# A nanobody against Cas2, one mutation at a time

We began with a 113-residue nanobody modelled against the CRISPR-associated endonuclease Cas2 from Hyphomicrobiales.

Target sequence: MSQTKVLAVFCYDVSKDHARNKLADLLETEAVRVQESVFEGWMSERRAHAIGEKAVRLIASDDSLRIYVLPLGSAMRTFTFGATPPVEADEFHLL

Starting nanobody: DVQLVESGGGLVQPGGSLRLSCAASESISGWPFVAWYRQGPGEQRELVAVIDSDGDPNYADSVKGRFTISRDNAKNMVYLLMSNLRPEDTAVYYCNRGVLSPWGQGTQVTVSS

Backbone model:
Amino acid sequence: MSQTKVLAVFCYDVSKDHARNKLADLLETEAVRVQESVFEGWMSERRAHAIGEKAVRLIASDDSLRIYVLPLGSAMRTFTFGATPPVEADEFHLL
Amino acid sequence: DVQLVESGGGLVQPGGSLRLSCAASESISGWPFVAWYRQGPGEQRELVAVIDSDGDPNYADSVKGRFTISRDNAKNMVYLLMSNLRPEDTAVYYCNRGVLSPWGQGTQVTVSS
């Protein structure tokens, strides 16, 4: 039996470059970058929460991560304006 | 950069079947998910089906029981088997790894008598 997926939207505000890069590396294994500090992915709500618990260990106490959970039926009620977001980053952006 | 190319669309009568294919330019075995979307005339693009790395699918309510998503990691292919097609399934179908990643040209499915 499959577990219901949601569109999980990860938004962060992380000051230190090292911590921000580590958080982005974690998120890239689970989701796709859609803005400079925003990732989206189809996953179970439980998985999204588990990612959040891992992520909090990578950031400072004055940093933030928010996870919005959009049920499958409502995920496409998202509006976008302006320029095309960045394409997915790959390993060649390591440094 | 990953390229995804859709194919397999066409004209089909109501009640008919089609299998859409999505060819990836790289190995898909590590992808956490991949999905099919569609956009009908004058409509917003909508999720049709998504499949994760464990092979667990989810479907939009409008296609449950009629469509089947699958992935073949050995061939770097994602498929959408569409059965019992209805006129409202008429759309351009797209596969994509993300939601806002660049979209291909898609493949047109037209269900008409």
């Amino acid at each position: 039996m499959s577990q219901t997926k949601v569109l999980a939207v990860f938004c962060y505000d992380v000051s230190k470059d090292h911590a921000r890069n580590k958080l982005a590396d974690l998120l890239e294994t689970e989701a796709v970058r859609v803005q400079e500090s925003v990732f989206e992915g189809w996953m179970s709500e439980r998985r999204a929460h588990a990612i959040g618990e891992k992520a909090v260990r990578l950031i400072a106490s004055d940093d933030s991560l928010r996870i919005y959970v959009l049920p499958l039926g409502s995920a496409m009620r998202t509006f976008t304006f302006g320029a095309t977001p960045p394409v997915e980053a790959d390993e060649f952006h390591l440094l | 950069d990953v390229q995804l190319v859709e194919s397999g669309g066409g004209l089909v009568q109501p009640g008919g079947s089609l299998r859409l294919s999505c060819a990836a330019s790289e190995s898909i075995s590590g992808w956490p998910f991949v999905a099919w979307y569609r956009q009908g005339p004058g409509e917003q693009r909508e999720l049709v089906a998504v499949i994760d790395s464990d092979g667990d699918p989810n479907y939009a309510d409008s296609v449950k029981g009629r469509f089947t998503i699958s992935r073949d990691n050995a061939k770097n292919m994602v498929y959408l088997l569409m059965s019992n097609l209805r006129p409202e399934d008429t759309a351009v179908y797209y596969c994509n790894r993300g939601v806002l990643s660049p979209w291909g040209q898609g493949t047109q499915v037209t269900v008409s008598s």

Residues are numbered sequentially along each chain, not by an antibody scheme. The structures and every reported effect on binding came from computation rather than experiment.

Nanobody residues F33, Y37, L47 and V50 gathered around the target's W42. CDR2 ran along the target's N-terminus, where nanobody D52 formed a salt bridge with K5. In CDR3, V99 touched target L7, and L100 touched target V34 and P85. Each step mutated the current lead, the best design up to that point, and was compared with it.

## 1. F33Y

F33, in CDR1, lay against the target's strand residues G41 and W42. Adding a hydroxyl to its ring lowered predicted affinity. The variant had no reliable pose, but a polar tip may fit poorly against this surface.

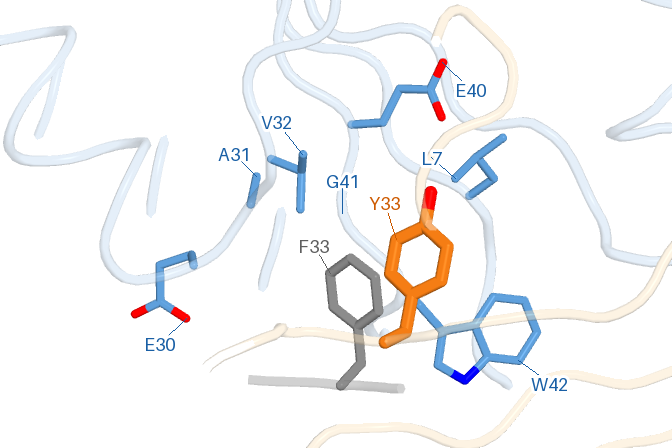
F33Y near target G41 and W42, with the old side chain gray, the new one orange and target residues blue. Each close-up shows one of several predicted models, with close polar atoms joined by dashes; the text counts only contacts that most of the models share.

## 2. D56S

In CDR2, D56 rested on target S2 and made a backbone hydrogen bond to target K5. With serine, predicted affinity was lower. The model could not place this variant confidently; losing a negative charge near the lysine is one plausible cause.

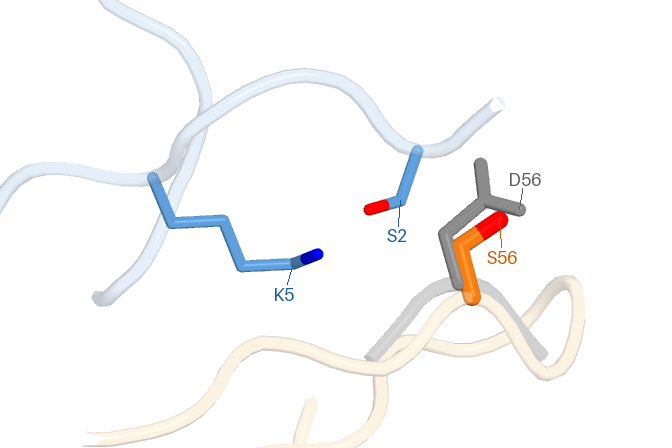
D56S, overlaid on the earlier pose, with target S2 and K5.

## 3. G98F

G98, in CDR3, only grazed target V32. Phenylalanine reduced predicted affinity and left the pose uncertain. The ring may have lacked room, or the loop may have needed glycine's flexibility.

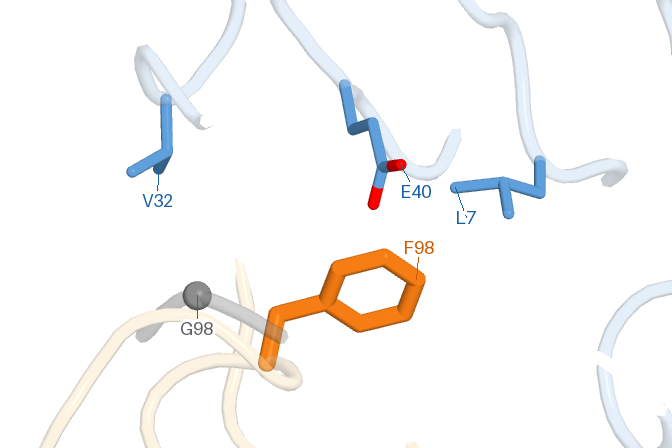
G98F beside target L7, V32 and E40.

## 4. S101A

S101, also in CDR3, just brushed target V32. Alanine raised predicted affinity, and this variant became the current lead. A101 made no consistent contact with the target, but neighboring L100 now packed against target T78. The benefit may therefore have been indirect, through how the loop settled.

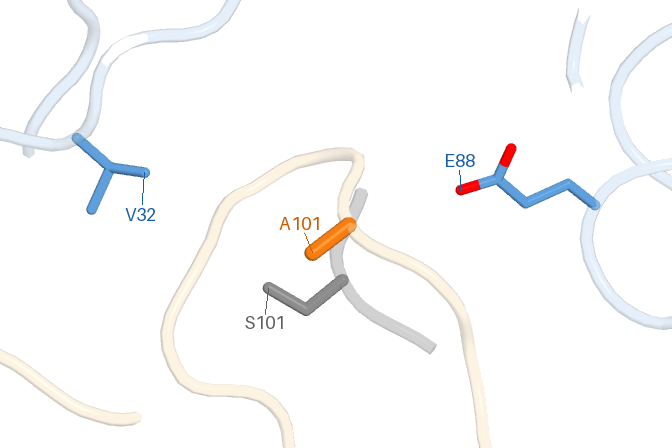
S101A with target V32 and E88.

## 5. F33Y

Tyrosine was tried again, now alongside A101, where F33 touched target V32, G41 and W42. Predicted affinity was much lower, and no dependable pose emerged. The hydroxyl seemed unwelcome in both backgrounds.

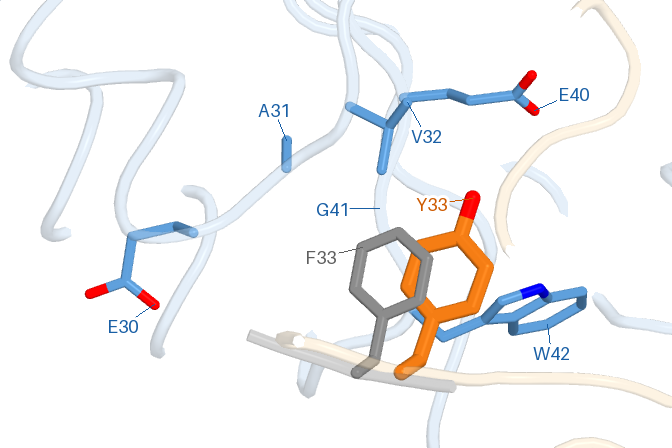
F33Y among target V32, G41 and W42.

## 6. F33L

Leucine replaced the same ring against target V32, G41 and W42. Predicted affinity fell, and the placement was uncertain. Hydrophobicity alone apparently was not enough; a branched side chain may not cover this patch as a flat ring does.

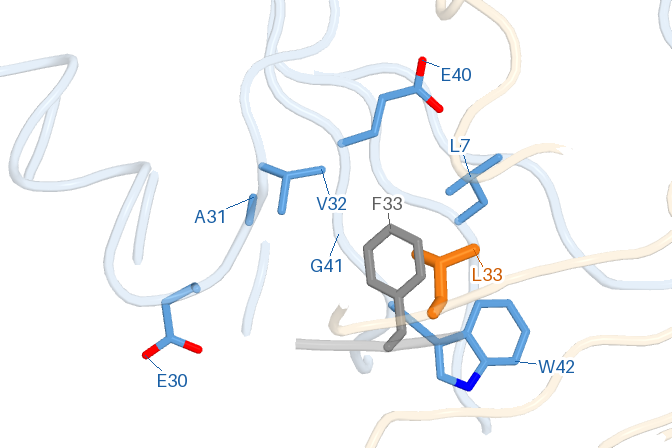
F33L facing target V32, G41 and W42.

## 7. F33N

Next, F33's contact with that patch was handed to asparagine. The result was a much lower predicted affinity, with no trustworthy pose. A small polar amide would probably give up much of the ring's packing.

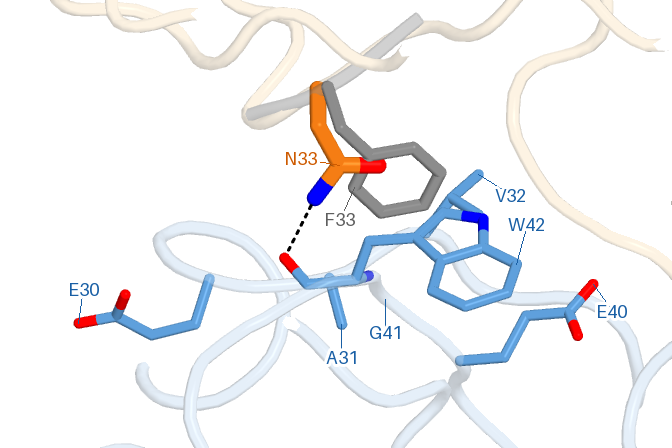
F33N with target V32, G41 and W42.

## 8. A101N

A101 had no lasting contact with the target. Changing it to asparagine cut predicted affinity sharply and left the pose unresolved. Contacts did not explain this, though the ordering of alanine, serine and asparagine suggested that the loop preferred something small and nonpolar.

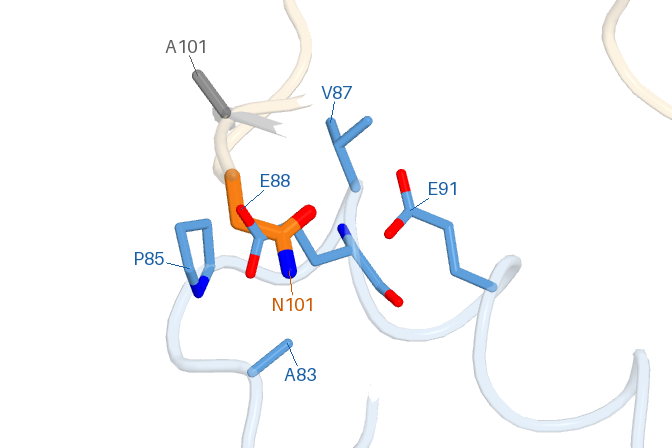
A101N, overlaid on the earlier pose, near target P85, V87 and E88.

## 9. F33D

Aspartate took the place of F33 against target V32, G41 and W42. Predicted affinity dropped steeply. No pose was secure, but burying a charge on a largely nonpolar patch, near target E30 and E40, would likely be costly.

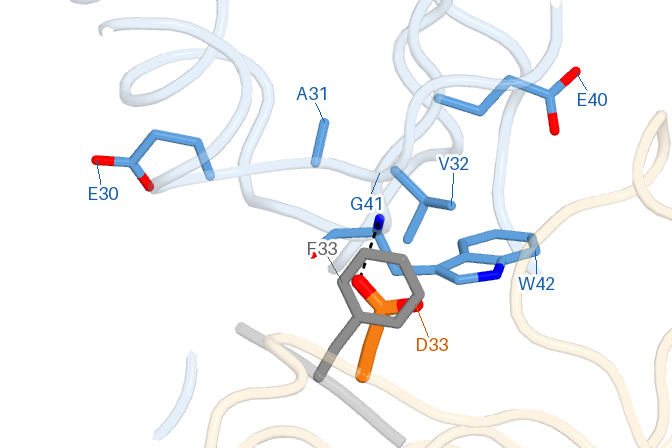
F33D near target E30, V32, E40 and W42.

## 10. V99W

V99, in CDR3, nestled against target L7 and M76. Tryptophan gave a far lower predicted affinity and no convincing pose. The space that held valine may have been too tight for an indole.

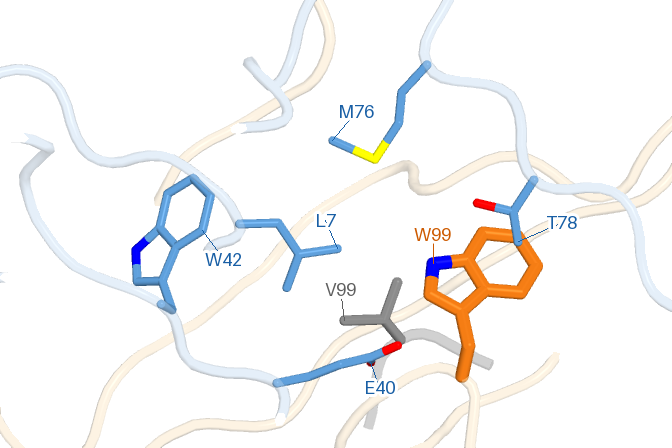
V99W among target L7, W42 and M76.

## 11. N58P

N58, in CDR2, hydrogen-bonded to the backbone of target Q3 and K5 and packed against T4 and K5. With proline, predicted affinity was much lower and the pose unsettled. Proline cannot donate hydrogen bonds and restricts the backbone, either of which could have disrupted this pairing.

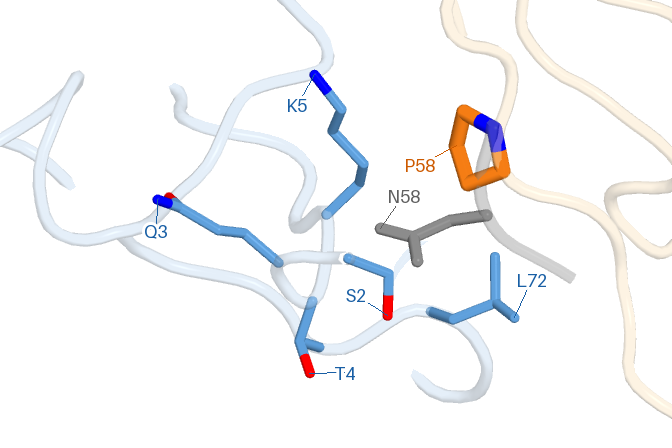
N58P beside target Q3, T4 and K5.

## 12. D52R

D52, in CDR2, lay against target K5 and formed a salt bridge with it. Reversing the charge brought a large fall in predicted affinity. The variant could not be placed reliably, but arginine would be expected to repel the lysine that aspartate had attracted.

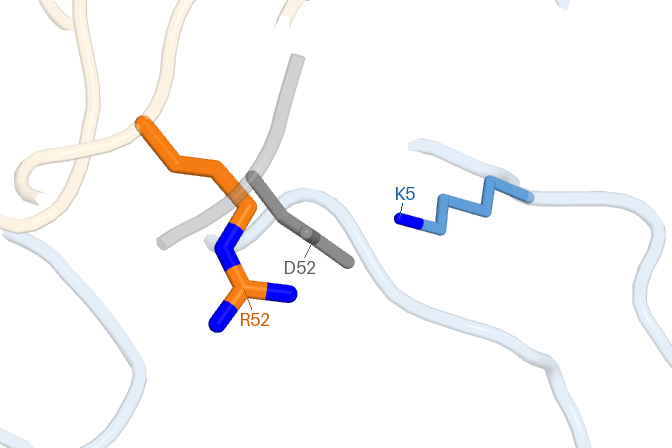
D52R with target K5.

## 13. P102M

P102, at the end of CDR3, rested on target P85. Predicted affinity was lower with methionine. M102 held no persistent target contact, so the loss may have reflected both the missing packing and a less rigid loop.

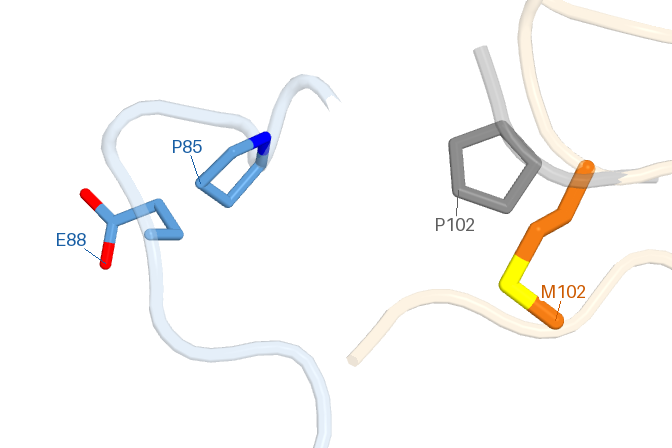
P102M near target P85 and E88.

## 14. N58D

Here aspartate replaced N58, which had touched target T4 and K5 and bonded to the backbone of Q3 and K5. Predicted affinity was higher, and the mutation joined S101A in the current lead. D58 kept the hydrogen bond to the K5 backbone and packed against target K5 and L72, while nanobody D56 lost its backbone hydrogen bond to K5. Extra negative charge near the lysine may have helped, although D58 itself showed no salt bridge.

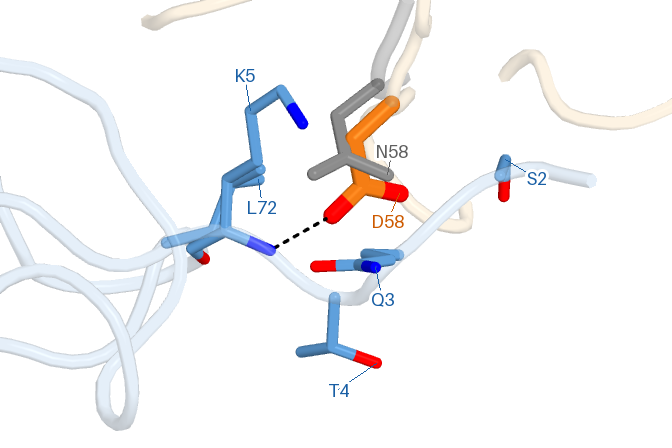
N58D with target Q3, T4, K5 and L72.

## 15. F33R

F33 still lay on target V32, G41 and W42 when arginine was substituted. Predicted affinity was far lower, with no clear pose. Despite the acidic target residues nearby, a flexible charged chain apparently could not stand in for the ring.

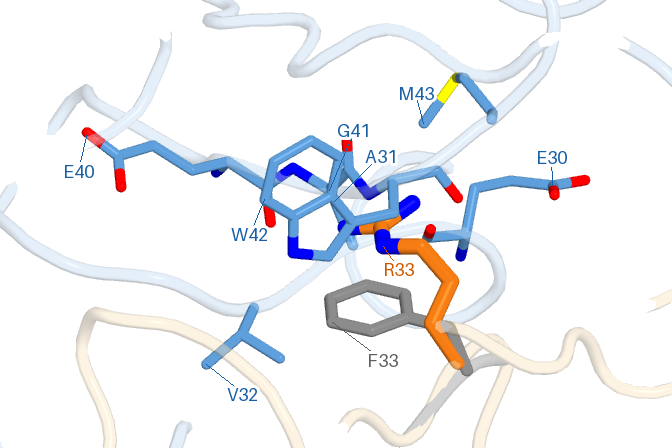
F33R, overlaid on the earlier pose, near target E30, V32, E40 and W42.

## 16. D56G

In the current lead, D56 touched target S2, hydrogen-bonded to the backbone of S2 and Q3, and formed a salt bridge with K5. Glycine lowered predicted affinity greatly. The pose was uncertain, but removing the side chain would eliminate the salt bridge and could loosen the loop.

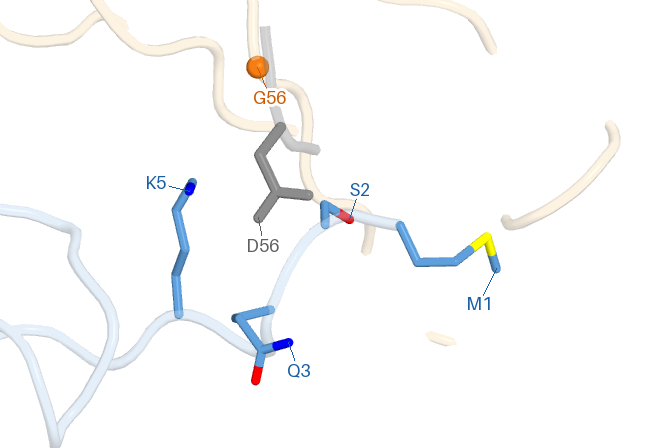
D56G beside target S2, Q3 and K5.

## 17. D56E

Glutamate lengthened the side chain that had engaged target S2, Q3 and K5, keeping its charge. Predicted affinity was again much lower, without a reliable pose. Taken with serine and glycine, this suggested that the site needed aspartate's short reach as well as its charge.

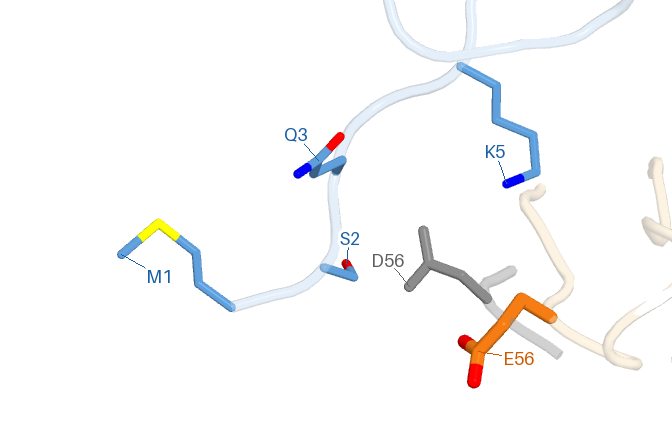
D56E beside target S2, Q3 and K5.

## 18. D58Q

D58 bonded to the backbone of target K5 and packed against K5 and L72. Glutamine led to lower predicted affinity. Q58 kept those contacts and added target T4, while nanobody D56 regained its backbone hydrogen bond to K5 but lost its bond to the Q3 backbone. Since both neutral amides fared worse than aspartate, charge may have mattered more here than added contact.

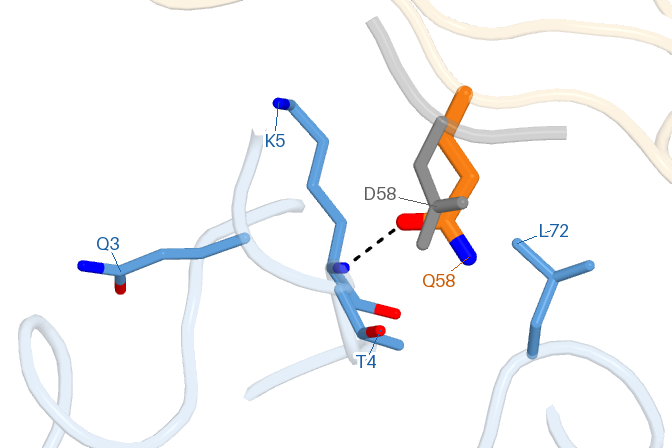
D58Q with target Q3, T4, K5 and L72.

## 19. L100R

L100, in CDR3, packed against target T78. With arginine, predicted affinity was much higher, and the mutation was kept. R100 retained the T78 contact and formed a salt bridge with target E40. Its long chain probably preserved leucine's packing while carrying a positive charge to an acid that leucine could not engage.

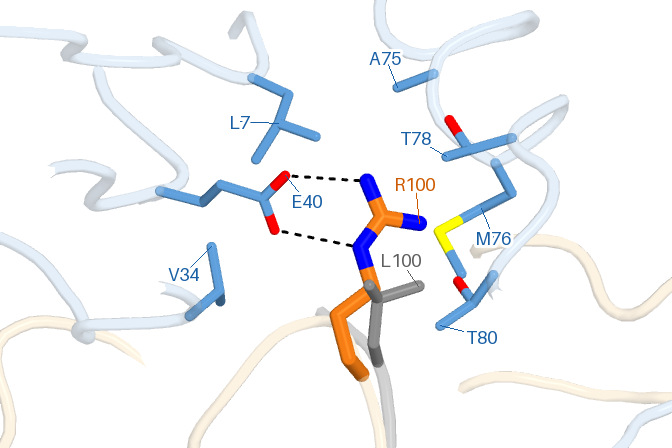
L100R with target E40 and T78.

## What this target wants

The best design carried S101A, N58D and L100R. Its predicted affinity was far higher than the starting nanobody's, and its modelled interface was moderately confident.

Final nanobody: DVQLVESGGGLVQPGGSLRLSCAASESISGWPFVAWYRQGPGEQRELVAVIDSDGDPDYADSVKGRFTISRDNAKNMVYLLMSNLRPEDTAVYYCNRGVRAPWGQGTQVTVSS

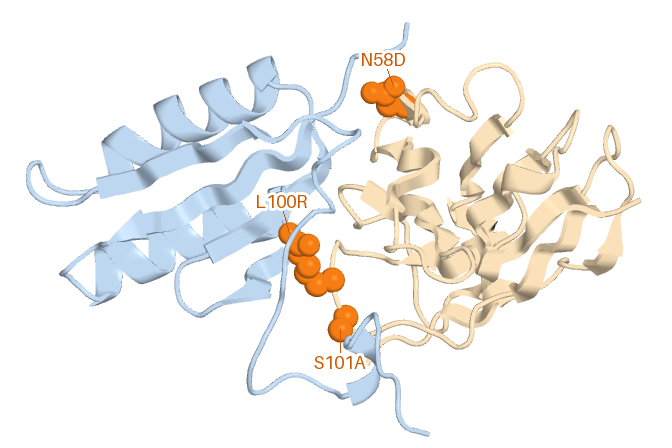
The final complex, with the target pale blue, the nanobody pale orange and the mutated side chains as orange spheres.

The predictions favored a nonpolar center with matched charges around it. On target V32, G41 and W42, nanobody position 33 did best as phenylalanine, ahead of every replacement tried. Nanobody Y37, L47 and V50 also contacted W42, but were never varied.

Around the target's N-terminus and K5, the predictions favored aspartates at nanobody positions 52, 56 and 58, providing salt bridges or hydrogen bonds to the target backbone. In CDR3, they favored compact valine at 99, against target L7, W42 and M76, and arginine at 100, paired with target E40. Alanine at 101 and proline at 102 may have helped shape that loop.

The changes to avoid, by these predictions, were polar or charged groups at nanobody position 33, large rings at 98 or 99, and positive charge at 52. So were a longer or neutral side chain at 56, proline at 58 and asparagine at 101.